Mutating a minibinder against a heptose bisphosphate phosphatase

The target was D-glycero-beta-D-manno-heptose 1,7-bisphosphate 7-phosphatase from Aliiglaciecola.

Target sequence: MSNKALFLDRDGIVNLDHGYASKPDDIDFVEGIFELCRYFQQRGYLIIIVTNQSGIARGYYSEHAFSALMEWMTKQFAQQGVILTDTFYCPHHPEHGKGPYLRQCTCRKPQPGMLFDAAKKYDLDLATCVMVGDRLSDMEAARSAGVLNRFLVNQQQDSHDGCHKVTELKQIIPTVQRLLG

Starting binder sequence: QPKPLTEKDRKKLVKLAKKIAKAVEEGDGDLAHKHMRKFRLKAKPHMSFKQKEALATAFREIFIALTQYDR

The predicted pose of the binder on its target:
Amino acid sequence: MSNKALFLDRDGIVNLDHGYASKPDDIDFVEGIFELCRYFQQRGYLIIIVTNQSGIARGYYSEHAFSALMEWMTKQFAQQGVILTDTFYCPHHPEHGKGPYLRQCTCRKPQPGMLFDAAKKYDLDLATCVMVGDRLSDMEAARSAGVLNRFLVNQQQDSHDGCHKVTELKQIIPTVQRLLG
Amino acid sequence: QPKPLTEKDRKKLVKLAKKIAKAVEEGDGDLAHKHMRKFRLKAKPHMSFKQKEALATAFREIFIALTQYDR
């Protein structure tokens, strides 16, 4: 039996997007994020973060600093009763990268590479997974990876990829209950 | 519950706001972002979540305008 995951963007979904958040003091958790994670975890979903991190590409913080932040993040999730299974990130940028980080890649959203990597590592059936993001690039990465249940969390009026539009995280649970049962 | 602002806190926040304004006037998005971070860290014990959200939105839009920030 294949596994299923809740995929979360980090900036804008887990924490407020202050721009290049790289230290624990930069993290303000979005209201409702841990309630959302507990809901899915109780229903057998792995909790996985998938995030573009162009601050690494631009040289504002290292991959080591990012990993240290995510170790701290994992402990914060655990304190809230949530097992954060893994984080997948893209350190590249096609225009603003430095050295090896200046490149086109398949992992930077809207490309689906991080979702495929997660699926391979955790034996995921991507169709059964859920994506929650605040950008159209999150929706497109998920759509092209074959994730059926996609949530766009923002005030934008239009989405052309068939996603579920909500304005805050707490609205996701009622929608999932109607869809899944 | 947000902490009340002391006069000392208010003076520090005003000083940081002036540094942000000067960096914006000079078009220095990285310096503006650095001062915005300091302002945010000093202010957040005094802010509700909705106030933090509002500040984050305002600062991010300024930062995008000055640096073309994208994730």

All structures and binding outcomes here were computed rather than measured.

Round 1. The predicted affinity conferred by the binder mutations Arg40→Trp/Lys52→Tyr/Tyr69→His fell far below that of the starting design, which remained the running best. Tyr69, in the binder's tail, had hydrogen-bonded to target Asp17 and lain against Asp17, Gly19 and Tyr20. Histidine kept Tyr20 but traded the other two for Arg58 and Tyr60. In the binder's helices, Trp40 rested on target His18 as arginine had, and Tyr52 gained hydrogen bonds to target His18 and Asp28. Losing the tail's bond to Asp17 may have outweighed these gains, though no mutation was tested alone.

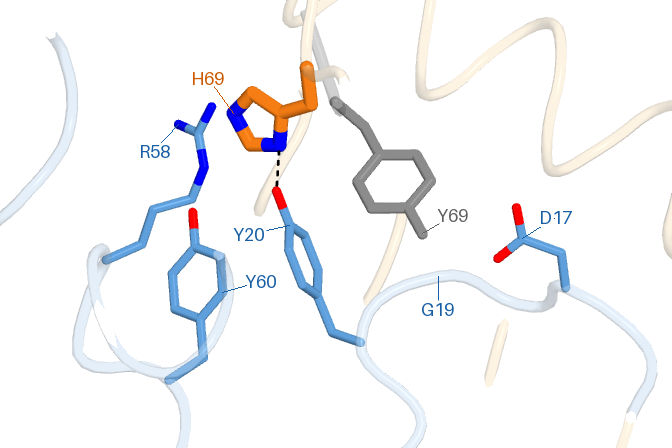
Tyr69→His, with the old side chain in gray, the new one in orange, and target residues Asp17, Gly19, Tyr20, Arg58 and Tyr60 in blue. The close-ups each come from a single predicted structure, whose polar contacts are dashed; the text counts only contacts that most of the models share.

Round 2. In the Gln68→Glu/Asp70→Tyr variant, predicted recognition of the target was much poorer. Asp70, also in the tail, had formed salt bridges with target Arg58 and Arg108 and hydrogen bonds with His93 and Ser54. Tyrosine replaced all this with a hydrogen bond to target Asp17, while Glu68 lost glutamine's faint contact with Arg58. Removing a carboxylate from between two arginines seemed the likelier cause.

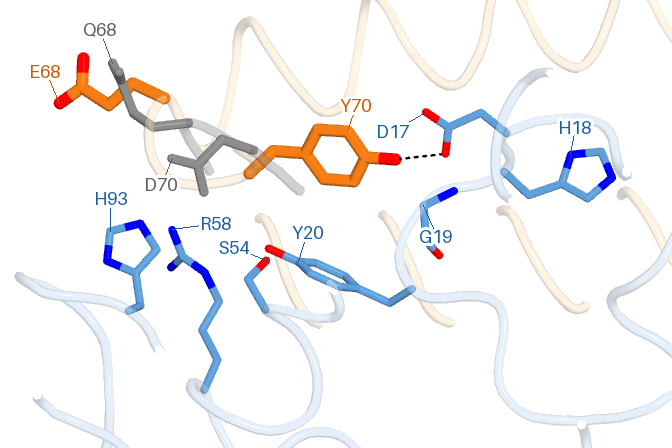
Asp70→Tyr and Gln68→Glu, with target Asp17, Tyr20, Ser54, Arg58 and His93.

Round 3. Binding under Gln68→Gly was predicted to improve, and this design became the running best. Both residues only grazed target Arg58, and the sole gain was a distant hydrogen bond from binder Arg40 to target His18. The local contacts did not explain the result, but glycine allows backbone angles that other residues disfavor and may have helped the tail settle.

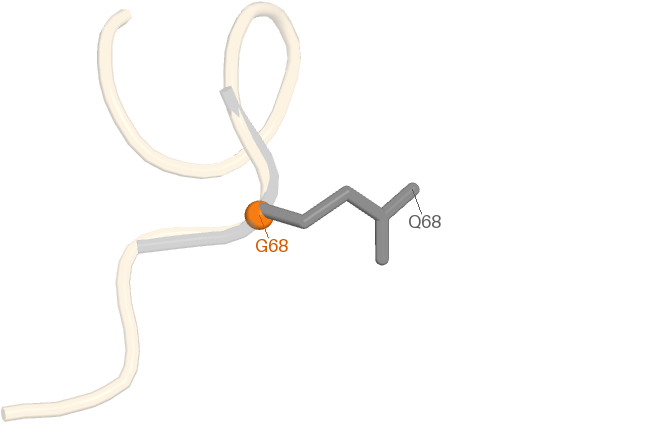
Gln68→Gly, with no target residue near enough to be drawn.

Round 4. The predicted effect of Phe49→Tyr/Phe59→His was to weaken binding. Both positions lay in the binder's third helix. Tyr49 kept phenylalanine's packing against target Leu16, Val30 and Glu31 and added a hydrogen bond to the Glu31 backbone. Position 59 had no lasting target contact before or after, yet binder Ala56 slipped off target Leu16 and binder Phe63 off target Gly19. A polar residue at 59 may have disturbed the binder's own packing.

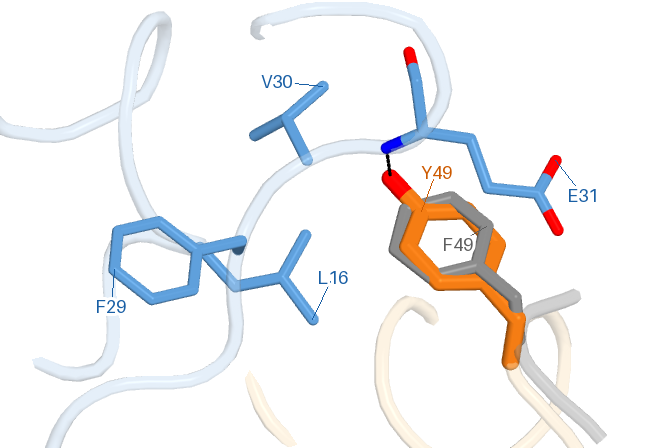
Phe49→Tyr, with target Leu16, Phe29, Val30 and Glu31.

Round 5. The computed affinity conferred by Arg71→Pro trailed that of the running best. The binder's terminal arginine had formed salt bridges with target Asp9, Asp17 and Asp134 and a hydrogen bond to the Asp11 backbone. Proline made backbone hydrogen bonds to target Gln53, Ser54 and Arg108 but offered the aspartates no positive charge. That loss apparently outweighed any relief from removing a like charge near target Arg135.

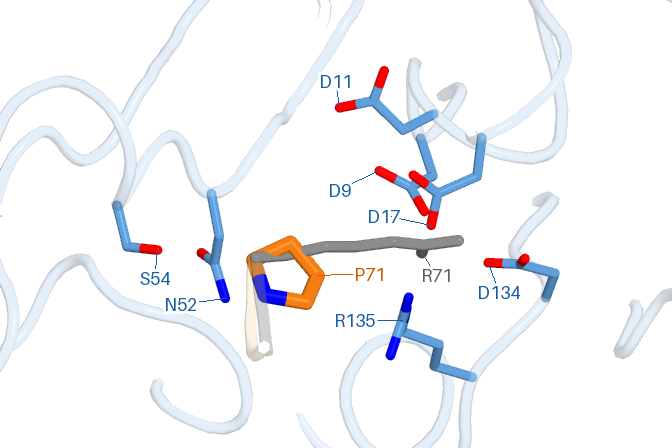
Arg71→Pro, with target Asp9, Asp11, Asp17, Ser54, Asp134 and Arg135.

Round 6. In the Glu53→Lys/Arg71→Pro variant, modelled recognition was poorer than in the running best. Proline again forfeited the salt bridges to the target's aspartates. Lys53, in the third helix, leaned on target Leu16 just as glutamate had, so the charge reversal left that contact intact without making up for the missing arginine.

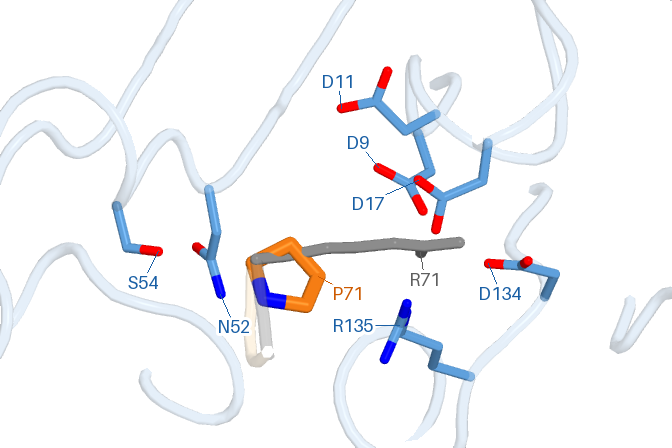
Arg71→Pro, with target Asp9, Asp11, Asp17, Asn52, Asp134 and Arg135.

Round 7. Binding under Asp70→Ala was predicted to be severely impaired. Alanine made no lasting contact, giving up the salt bridges to target Arg58 and Arg108 and the hydrogen bond to His93. This single mutation isolated the importance of Asp70. Since small alanine and bulky tyrosine both accompanied large losses, the missing carboxylate was a better explanation than crowding.

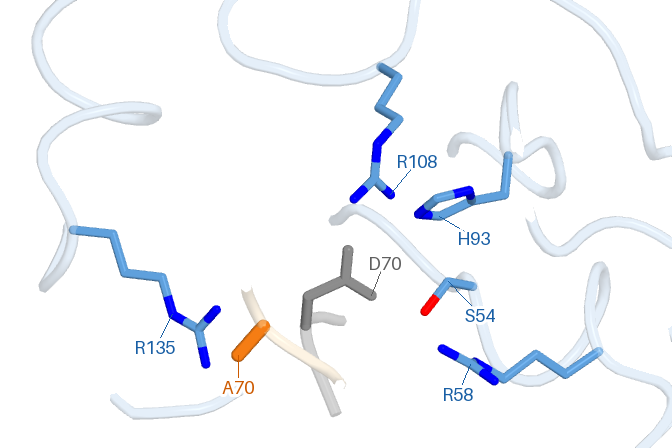
Asp70→Ala, with target Ser54, Arg58, His93, Arg108 and Arg135.

Round 8. What His33→Asn/Leu41→Phe/Tyr69→Phe did to predicted binding was weaken it greatly. In the second helix, Asn33 lost histidine's hydrogen bonds to the backbone of target His18 and Gly19, while Phe41 kept leucine's contact with target Asp25. Lacking a hydroxyl, Phe69 left target Asp17 and lay against Tyr20, Ser54, Arg58 and Tyr60, and neighboring binder Asp70 lost its hold on target Arg58 and His93. As in round 1, this suggested that tyrosine helped position the tail, though the other mutations may have contributed.

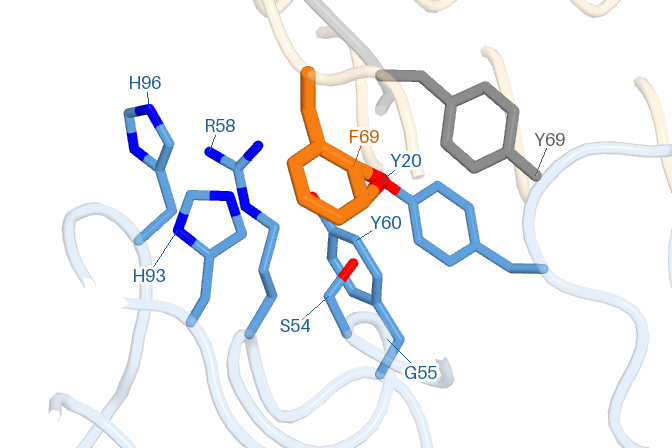
Tyr69→Phe, with target Tyr20, Ser54, Arg58, Tyr60 and His93.

Round 9. The predicted affinity conferred by Arg40→Leu/Phe49→Tyr roughly equaled that of the running best, which was retained. Leu40 still touched target His18 but lost arginine's hydrogen bond to it and a salt bridge to target Asp26. Tyr49 again bonded to the backbone of target Glu31. Either both changes mattered little or they offset each other, and Phe59→His now looked the likelier liability in round 4.

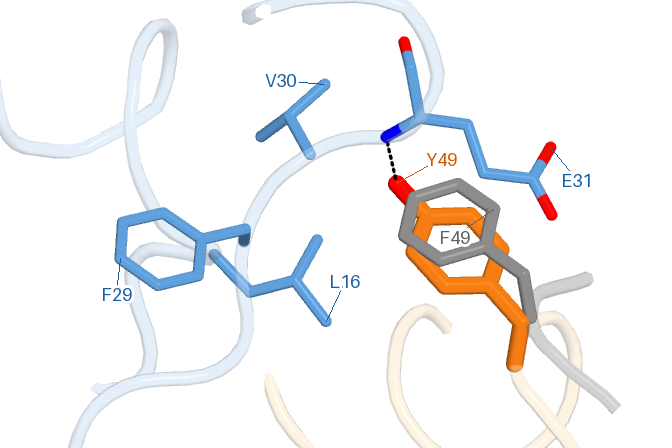
Phe49→Tyr, with target Leu16, Phe29, Val30 and Glu31.

Round 10. In the Asp30→Ala/Arg37→Glu/Leu41→Phe variant, predicted recognition was poorer. All three positions lay in the second helix. Ala30 lost a hydrogen bond to target Tyr60, and Phe41 lost leucine's contact with target Asp25. Arg37 had paired with target Asp26 while sitting near the like charge of Lys23. Glutamate simply reversed the conflict, pairing with Lys23 while sitting near Asp26. Neither charge seemed ideal for this mixed patch, but the decline could not be assigned to one mutation.

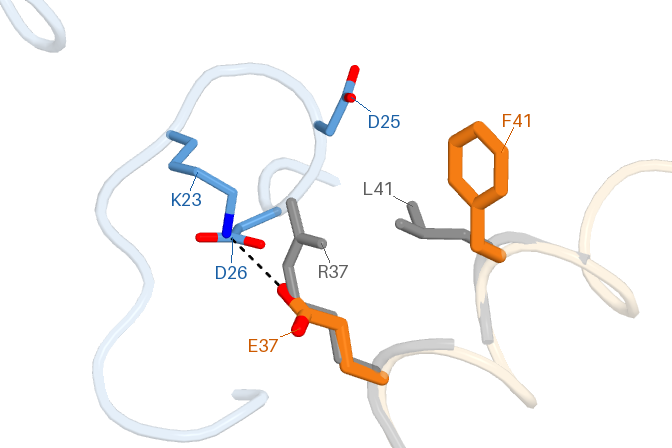
Arg37→Glu and Leu41→Phe, with target Lys23, Asp25 and Asp26.

Round 11. Binding under Glu53→Gly/Ala56→Thr was computed to be badly impaired. Both original residues had rested on target Leu16. Gly53 hardly reached it, and Thr56 instead packed against and hydrogen-bonded to target His18. Uncovering the leucine may have been costly. Glycine and branched threonine also favor helices less than the residues they replaced, so the third helix may have suffered.

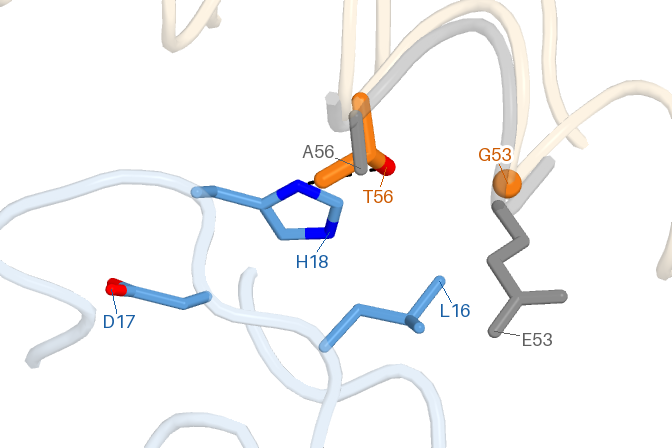
Ala56→Thr and Glu53→Gly, with target Leu16, Asp17 and His18.

Round 12. The predicted effect of Phe49→Tyr/Glu53→Lys/Phe63→Leu was to strengthen binding, and all three were carried into the new running best. Tyr49 added its hydrogen bond to the backbone of target Glu31, Lys53 kept the contact with target Leu16, and Leu63 covered target Gly19 and Tyr20 as phenylalanine had. Binder His33 exchanged its backbone hydrogen bonds for packing on target Tyr20 and Tyr60. Lysine may have suited this largely acidic surface better than glutamate, but the credit belonged to the combination.

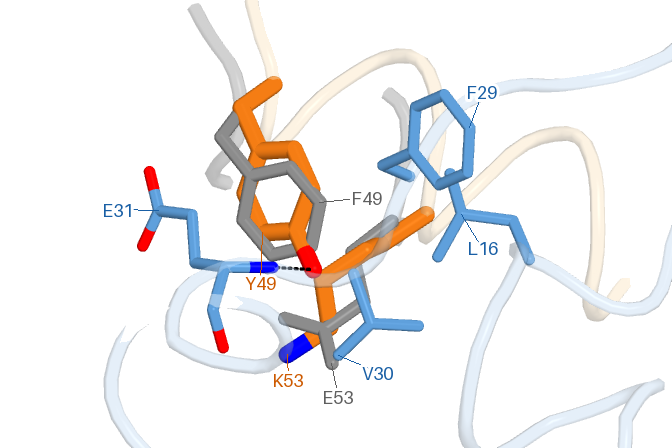
Phe49→Tyr and Glu53→Lys, with target Leu16, Phe29, Val30 and Glu31.

Round 13. The modelled affinity conferred by Ala56→Glu/Arg60→His/Asp70→Glu fell far short of the running best. Ala56 had by now been resting on target His18, whereas glutamate reached Leu16 and Asp17, bringing two negative charges together. His60 still hydrogen-bonded to target Asp17 but lost arginine's packing and most of its positive charge. Glu70 kept the links to target His93 and Arg108, yet binder Arg71 lost its bonds to target Asp9, Gln53 and Ser54. Repulsion at Asp17 and a tail displaced by the longer acid were both plausible causes.

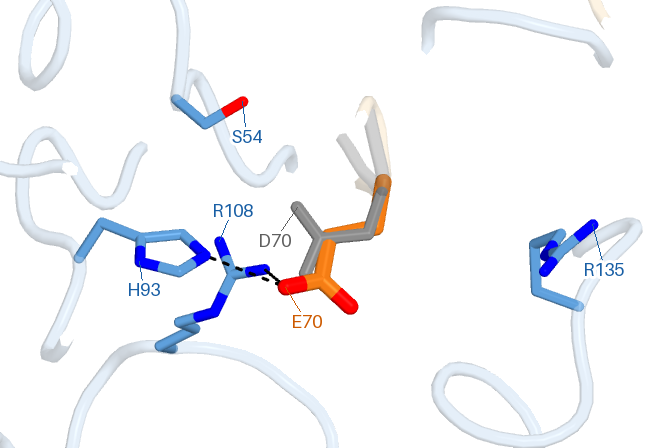
Asp70→Glu, with target Ser54, His93, Arg108 and Arg135.

Round 14. In the Arg37→Tyr/Thr67→Lys variant, predicted recognition was better, making it the running best. Tyr37 gave up the salt bridge to target Asp26 but packed against Lys23 and Asp25 and hydrogen-bonded to Asp25. A neutral ring plausibly avoided the charge conflict seen with both arginine and glutamate. At the end of the third helix, Thr67 had hydrogen-bonded to target Tyr20 and Arg58. Lys67 bonded to Tyr20 through its backbone and lay against target Tyr60, which binder Asp30 and His33 no longer touched. The two mutations' contributions were not separated.

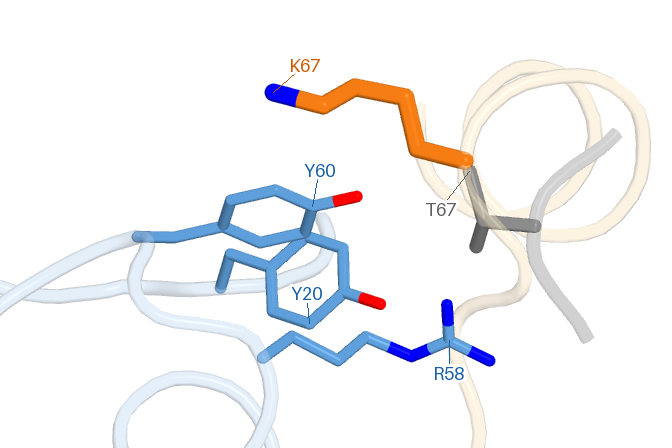
Thr67→Lys, with target Tyr20, Arg58 and Tyr60.

Round 15. Predicted binding under Leu63→Glu was essentially preserved, and the running best kept leucine. Leucine had been touching target Gly19, and glutamate lay against both Gly19 and Tyr20. The carbon stem of glutamate apparently supplied enough packing, suggesting that this position did not need a fully hydrophobic side chain.

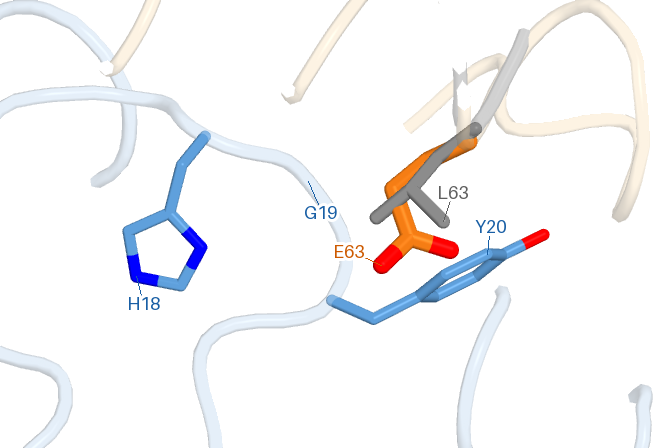
Leu63→Glu, with target His18, Gly19 and Tyr20.

The best design overall came from round 14 and carried Arg37→Tyr/Phe49→Tyr/Glu53→Lys/Phe63→Leu/Thr67→Lys/Gln68→Gly. It was predicted to bind far better than the starting design, with a confidently modelled interface.

Final binder sequence: QPKPLTEKDRKKLVKLAKKIAKAVEEGDGDLAHKHMYKFRLKAKPHMSYKQKKALATAFREILIALKGYDR

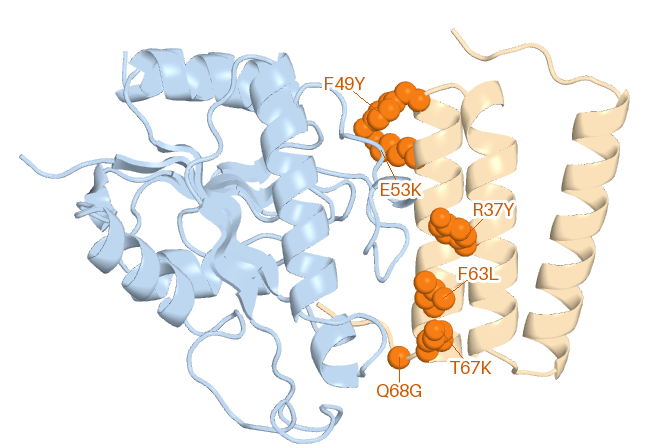
The final complex, with the target in pale blue, the binder in pale orange, and side chains that differ from the start as orange spheres.

The predictions favored, above all, a binder tail that matched the target's charges: aspartate at 70 for target Arg108 and His93, and arginine at 71 for target Asp17 and Asp134. Single mutations supported both, as well as glycine at 68. Evidence from combined mutations also favored tyrosine at 69, with its hydroxyl on target Asp17.

Along the binder's helices, where the evidence came mostly from combinations, the predictions favored neutral tyrosine at 37 against target Lys23 and Asp25, an aromatic ring at 49 over target Leu16 and Val30, and long side chains such as lysine at 53 and 67 against target Leu16 and Tyr60. They also favored keeping small Ala56 and positive Arg60 beside target Asp17 and His18, while positions 40 and 63 appeared more tolerant. The changes to avoid were stripping the charges from 70 or 71 and, less certainly, lengthening the acid at 70, losing the hydroxyl at 69, placing an acid beside target Asp17, or putting glycine at 53, threonine at 56 or histidine at 59.